# Tuning a minibinder against a bacterial single-stranded DNA-binding protein

The binder covers a stretch of β-strands on the single-stranded DNA-binding protein of Acidisarcina polymorpha, along with a loop near its N-terminus. This surface mixes aromatic and aliphatic side chains with charged residues and accessible backbone groups.

Target sequence: MHSFKNNAHLEGNLGKDAEIKTVNNQQVVNFSIAVHEKWEKNGSTHQRTDWFNIEVWGPMTKFAATLKKGDPVIVEGKLIPRRYKVDEVDHFALSIRANSLRKIDYNQPAVIDEPDDAAPDAEDAPF

Starting binder, a helical protein of 94 residues: SEEELEEYLEEFKENKKEIKELAKEIKKEIKEAPEEDRKDYEELANTLIEYYEIALKNMKNLPGDEEKRDELFNEARQILFILRQLLKNIKEAQ

Modelled complex:
Amino acid sequence: MHSFKNNAHLEGNLGKDAEIKTVNNQQVVNFSIAVHEKWEKNGSTHQRTDWFNIEVWGPMTKFAATLKKGDPVIVEGKLIPRRYKVDEVDHFALSIRANSLRKIDYNQPAVIDEPDDAAPDAEDAPF
Amino acid sequence: SEEELEEYLEEFKENKKEIKELAKEIKKEIKEAPEEDRKDYEELANTLIEYYEIALKNMKNLPGDEEKRDELFNEARQILFILRQLLKNIKEAQ
């Protein structure tokens, strides 16, 4: 039995709207996310933003294509390293092939008690 | 500016030191991983370290284009971030 050792967990915000493309008769969605890090060193707060490229294939492309600039997401997936040359100079690119992709929703807190799976209410609930 | 560039190069130097420490810790933790997983962990770690060496080599020929320079620094930061996660994943698996 093999376990997958290549797994990354990322939380961040889209840098621009997700873009859907067709490659070899398959749909793929690409976007980048900004992952923010903070740490303290010698009493000073340090901050950095790291950018990661996300690729989404298969059924998740329908959801991924709805993502817009600034949307907060959680991505889990496989690191896909690629090496190539430009004018005899080595380069590389890293992307994450998503196997899990979720948009974080901050604007709909559950009722104070834990609600049943966000009961589907009409817009004009009898409140 | 030359101050911004010097700050970036100092960050690269600090990151290189941290990557060396991470590589040592990863090698140590891999020995405690299941034998069937060790080769895969080693290959991923070695690939990431090789990519960092590529980033360092390319840094010596810093592009004049600010966007390309930022991309180069971002590539180096990606490597460090992923190495930290790899170490965490190895530890949590066992």

Every structure and binding outcome here comes from computation, not from experiment. Each step mutates the working design, meaning the best one so far, and is judged against it. Target residues are always labelled as such, and all others are the binder's.

## Helix 2 and its neighbours on helix 3

Step 1 is Tyr51Trp, and it gives a large predicted loss. The tyrosine, on helix 2, lies against target Pro81, Arg82, Arg83, Phe92 and Leu94 and hydrogen-bonds to the backbone of target Arg83. Tryptophan loses that bond and the contact with target Leu94. The binder also shifts, gaining contacts along helix 3 but giving up others, including that of Leu44 with target Asn6. The larger ring probably cannot fit without moving the binder.

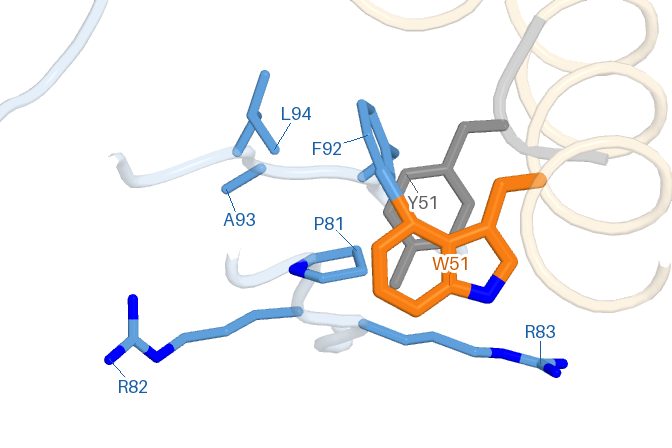
Tyr51Trp beside target Pro81, Arg83, Phe92 and Leu94, with the old side chain in gray, the new one in orange and target residues in blue. These views use one predicted model apiece and draw its polar contacts as dashes; the text follows the consensus of the predictions, so the two can differ.

Step 2 combines Tyr41Asp with Gln78Tyr, and the modelled interface deteriorates badly. Tyr41 on helix 2 normally rests on target Lys5, while Gln78 on helix 3 hydrogen-bonds to the backbone of target Trp51 and touches target Phe52. The variant cannot be placed reliably on the target, so there are no new contacts to read, and neither mutation can be blamed alone.

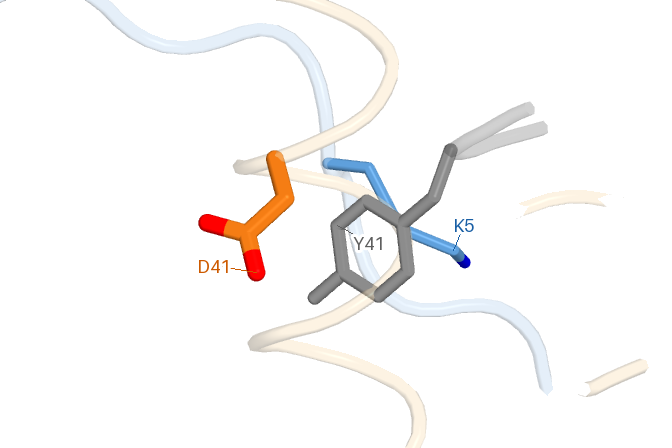
Tyr41Asp near target Lys5, with the variant overlaid on the working design's pose.

With Tyr41Phe in step 3, computed binding goes down sharply. The ring now meets target Phe4 instead of target Lys5. Asp37 also stops leaning on that lysine, and Glu14 loses its salt bridge to target Lys41. Only a hydroxyl has been removed, so it may help orient the ring against this loop, though the contacts hardly explain a loss this large.

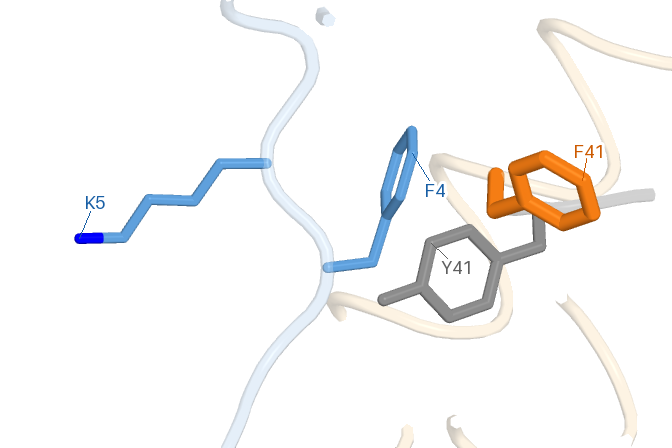
Tyr41Phe with target Phe4 and Lys5.

Step 4, Ile79Phe plus Gln85Thr on helix 3, is expected to hurt. Position 79 touches target Phe92 with either side chain. Gln85 lies against target His9 and hydrogen-bonds to its backbone, whereas the shorter threonine contacts target Ala8 and Leu79 without that bond. The binder moves, and Thr47 leaves target Pro81. Either the added bulk or the missing hydrogen bond could be responsible.

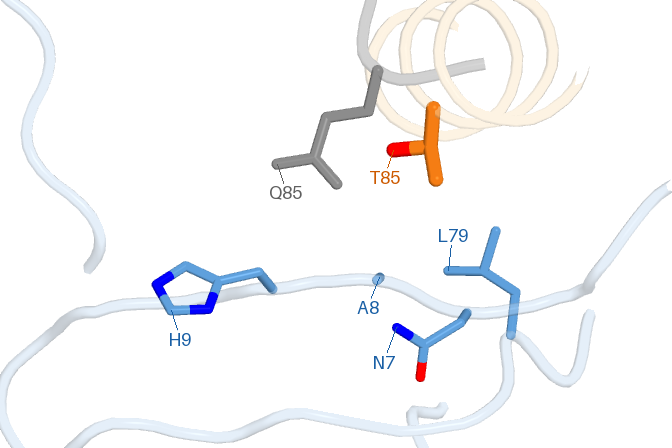
Gln85Thr among target Asn7, Ala8, His9 and Leu79.

## The patch around target Arg83

Glu50Gln, in step 5, brings a predicted loss. Glu50 on helix 2 forms a salt bridge with target Arg83, while glutamine only grazes it. The two side chains are nearly the same size, which suggests that the negative charge is what counts here.

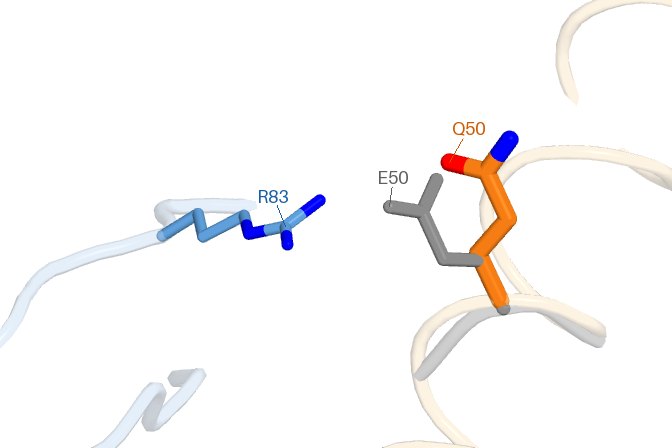
Glu50Gln opposite target Arg83.

Step 6 makes Tyr51Phe, and the modelled interface improves. Phenylalanine stays against target Pro81, Arg83, Phe92 and Leu94, although the backbone hydrogen bond and the contact with target Arg82 are gone. Elsewhere, Ile54 leaves target Arg83, and Arg77 gains a hydrogen bond to the backbone of target Thr49.

Burying a hydroxyl means stripping water from it, and the tyrosine's hydrogen bond may not repay that cost. Read together with the tryptophan result, this suggests a site suited to a plain six-membered ring. Phe51 enters the working design.

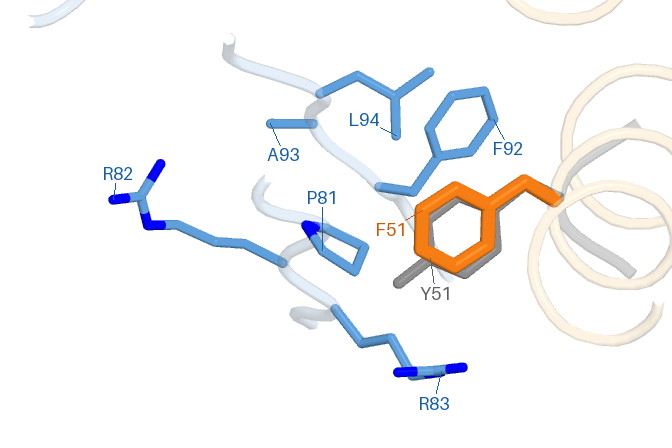
Tyr51Phe beside target Pro81, Arg83, Phe92 and Leu94.

## The strands carrying target Phe52, Leu79 and Phe92

In step 7, Ile82Phe sends computed binding far down. Ile82 on helix 3 nestles against target Phe52 and Leu79, and the mutant yields no trustworthy complex. Phenylalanine is also hydrophobic, so the likely problem is shape: a long, rigid ring where a compact branched side chain fits.

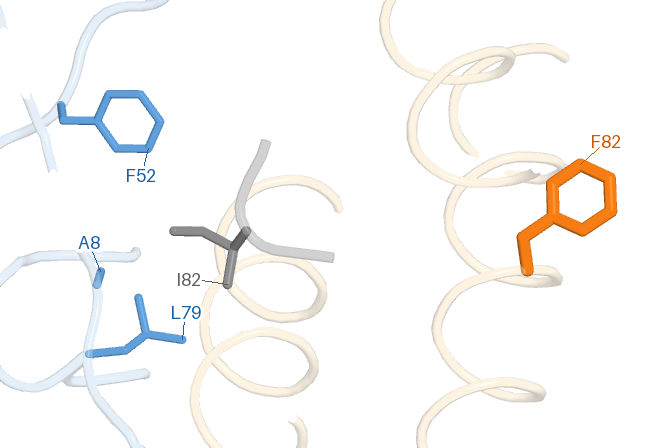
Ile82Phe superimposed on the working design's pose, near target Ala8, Phe52 and Leu79.

Step 8, Glu75Gln, leaves computed binding essentially unchanged. Both side chains reach from helix 3 to target Phe92, and glutamine adds a hydrogen bond to its backbone, consistent with an amide being able to donate where a carboxylate cannot. Meanwhile Asp37 loses its salt bridge with target Lys5 and gains contacts with target Ser3 and Phe4, and Asp40 also leaves that lysine. These changes may cancel out. The working design keeps Glu75 at this step.

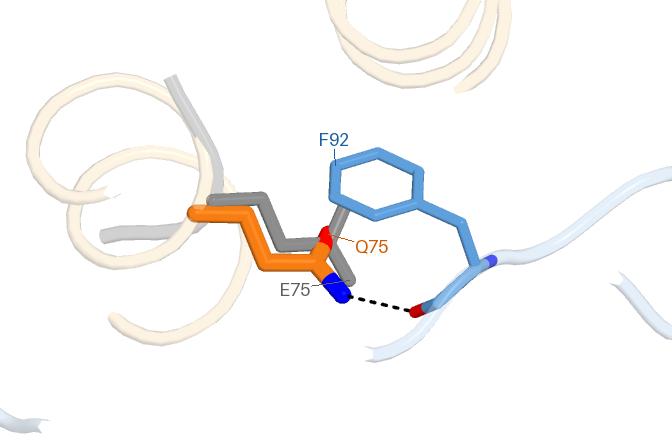
Glu75Gln next to target Phe92.

Step 9 puts Glu75Gln and Ile82Phe together, for a large predicted loss. No dependable binding mode emerges, so the old contacts with target Phe92, Phe52 and Leu79 cannot be followed. The single mutations point to Phe82 as the cause, and the glutamine does not rescue it.

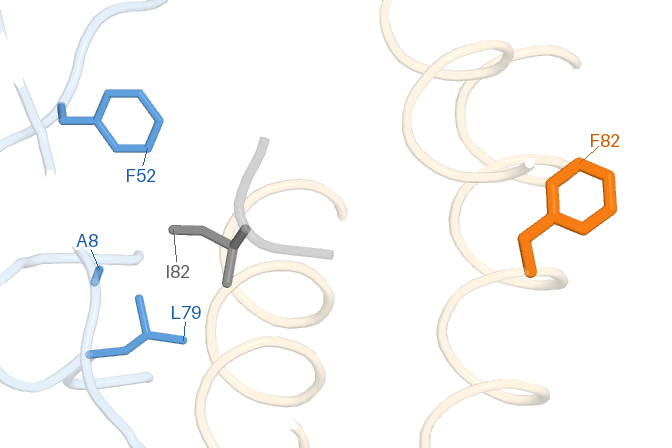
Ile82Phe from the double mutant, laid onto the working design's pose with target Ala8, Phe52 and Leu79.

Glu50Trp, step 10, is expected to hurt severely. It removes the charge that pairs with target Arg83, and the binder's position becomes uncertain. Both neutral replacements at this position fare worse than glutamate, and the bulk of tryptophan plausibly explains why it does more harm than glutamine.

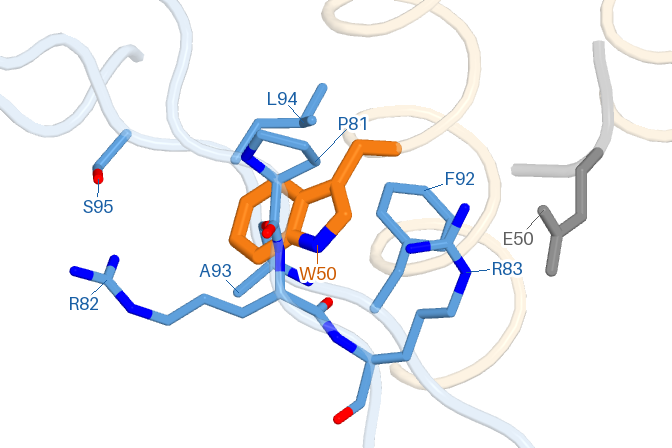
Glu50Trp overlaid on the working design's pose, with target residues including Pro81, Arg83 and Phe92.

Step 11 pairs Phe51Tyr with Ile79Val, and the modelled interface deteriorates greatly. Phe51 and Ile79 both touch target Phe92, from different helices, and the variant has no reliable placement. Restoring the tyrosine undoes the earlier gain, but it also makes this simply the starting binder with Ile79Val. Since the starting binder does form a defined interface, the valine is implicated, at least alongside Tyr51. One carbon less may leave a gap beside the target ring.

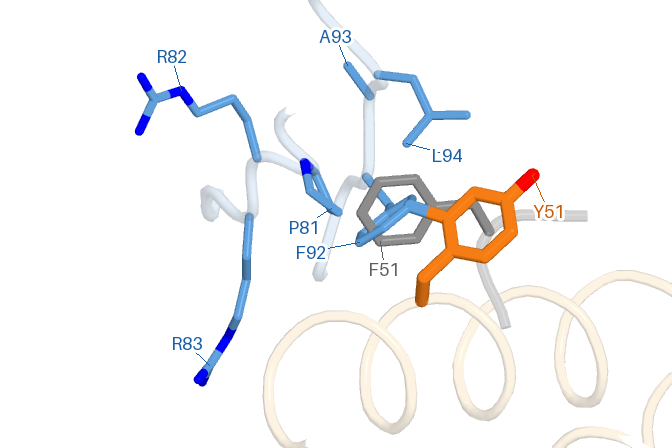
Phe51Tyr with target Pro81, Arg83, Phe92 and Leu94.

## The backbone contacts at target Trp51

Step 12 introduces Ile54Val and Asn74Gln, and computed binding goes down. On helix 2, valine keeps the isoleucine's contacts with target Asp90 and Phe92 but no longer reaches target His91. On helix 3, Gln74 touches target Trp51 and hydrogen-bonds to its backbone just as asparagine does. Ala55 also comes off target Phe92, and Arg77 loses its bond to target Thr49. Looser packing is a reasonable guess, but the two mutations are not tested separately.

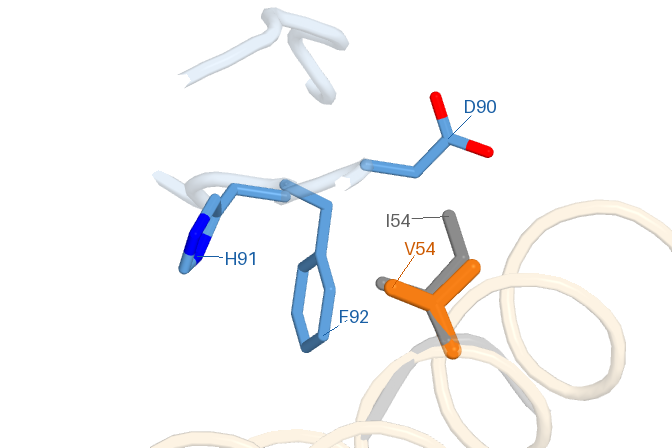
Ile54Val alongside target Asp90, His91 and Phe92.

Asn74Met with Ile79Met, in step 13, produces a large predicted loss. A methionine side chain cannot replace the amide's hydrogen bond to the backbone of target Trp51, and it is more flexible than the isoleucine that sits on target Phe92. Either change could matter, and the modelled complex is too uncertain to tell which.

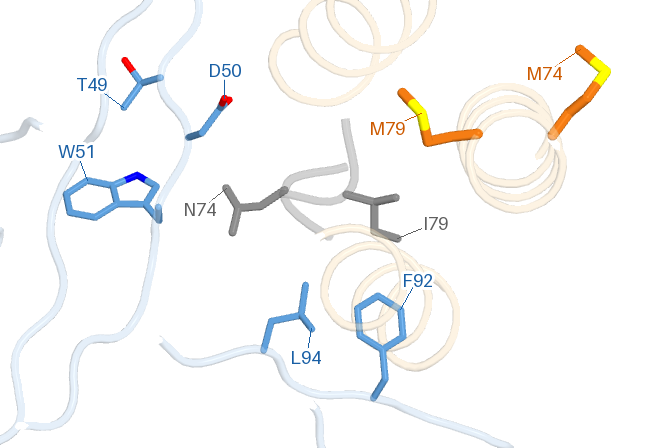
Asn74Met and Ile79Met placed on the working design's pose, near target Asp50, Trp51, Phe92 and Leu94.

Step 14 makes Tyr41Trp and Gln78Trp, and computed binding falls steeply. The original residues contact target Lys5 and target Trp51 and Phe52, respectively, while the variant finds no convincing position. As in step 2, an aromatic ring replaces a glutamine that bonds to the target backbone. Both steps also alter Tyr41, however, which is sensitive by itself, so the effect of position 78 remains open.

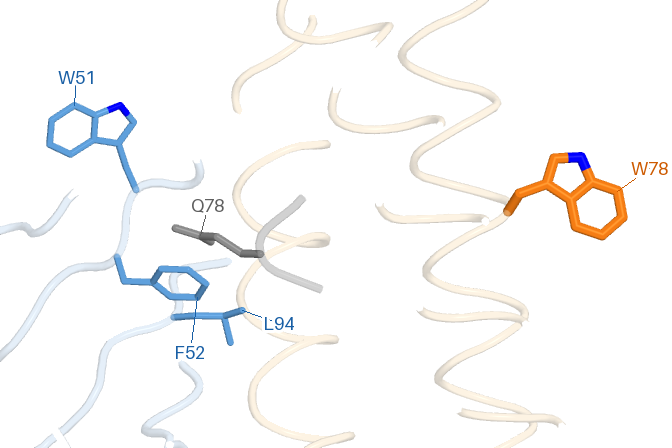
Gln78Trp superimposed on the working design's pose, with target Trp51, Phe52 and Leu94.

## Where helix 3 meets target Phe92

Step 15, Glu75Met, is expected to hurt. Methionine still lies against target Phe92, as glutamate does, while Ile54 loses contact with target His91. These contacts say little about the cause. Since glutamine is tolerated here, the position may prefer a polar tip despite its aromatic neighbour.

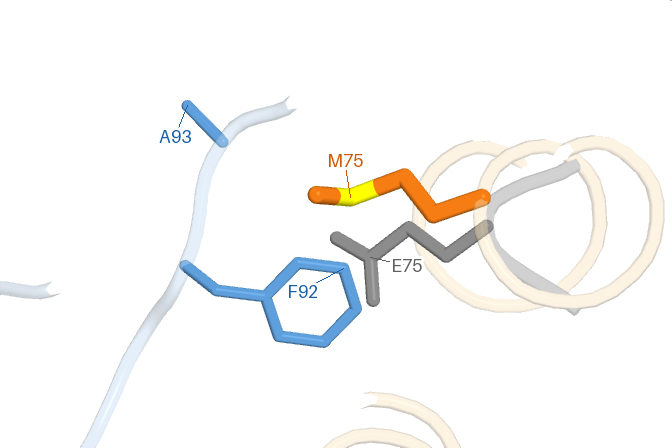
Glu75Met beside target Phe92 and Ala93.

Step 16 combines Phe12Met with Glu75Gln, for a predicted gain. Position 12, on helix 1, has no lasting contact with the target before or after. Gln75 again keeps the contact with target Phe92 and adds a hydrogen bond to its backbone. Phe51 now reaches target Arg82, Arg77 trades its bond to target Thr49 for a salt bridge with target Asp50, and Arg84 no longer sits close to the like-charged target Arg48. Ile54 loses target His91.

Glu75Gln alone makes no clear difference, so Met12 appears to tip the balance, either by itself or together with the glutamine. It might adjust how the helices sit against one another, but the contacts do not show a mechanism. Both mutations are kept.

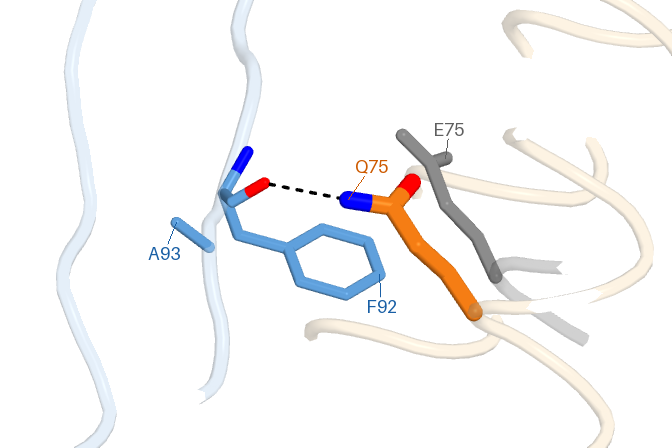
Glu75Gln from the double mutant, with target Phe92 and Ala93.

## The whole interface

The best design overall carries Phe12Met, Tyr51Phe and Glu75Gln. It shows a large predicted gain over the starting binder, and its interface is modelled with confidence.

Final sequence: SEEELEEYLEEMKENKKEIKELAKEIKKEIKEAPEEDRKDYEELANTLIEFYEIALKNMKNLPGDEEKRDELFNQARQILFILRQLLKNIKEAQ

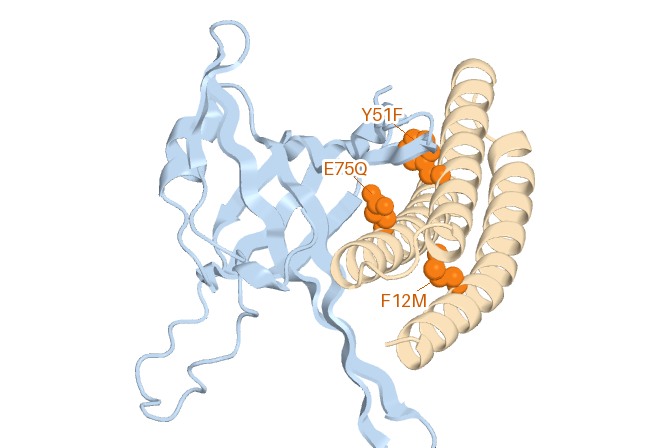
The final complex, with the target in pale blue, the binder in pale orange and the side chains changed by Phe12Met, Tyr51Phe and Glu75Gln as orange spheres.

The predictions favor a closely fitted hydrophobic centre presented by helices 2 and 3. Phe51, Ile54, Ala55 and Ile79 gather around target Phe92, Leu48 and Ile82 cover target Leu79, and Phe81 meets target Leu10 and Phe52. Position 51 does best with phenylalanine, ahead of tyrosine and far ahead of tryptophan, and no variant improves on isoleucine at 54, 79 or 82.

Around that centre, the models favor a negative charge at 50 for target Arg83 and tyrosine at 41 against target Lys5. Amide side chains at 58, 74, 75, 78, 85 and 89 hydrogen-bond to the target backbone, although their individual worth is mostly untested, and the predicted gain with Gln75 appears only alongside Met12.

The predictions argue most clearly against bulkier aromatics at 50, 51 and 82, removing the charge at 50 or the hydroxyl at 41, and methionine at 75. Shortening Ile79 also looks costly.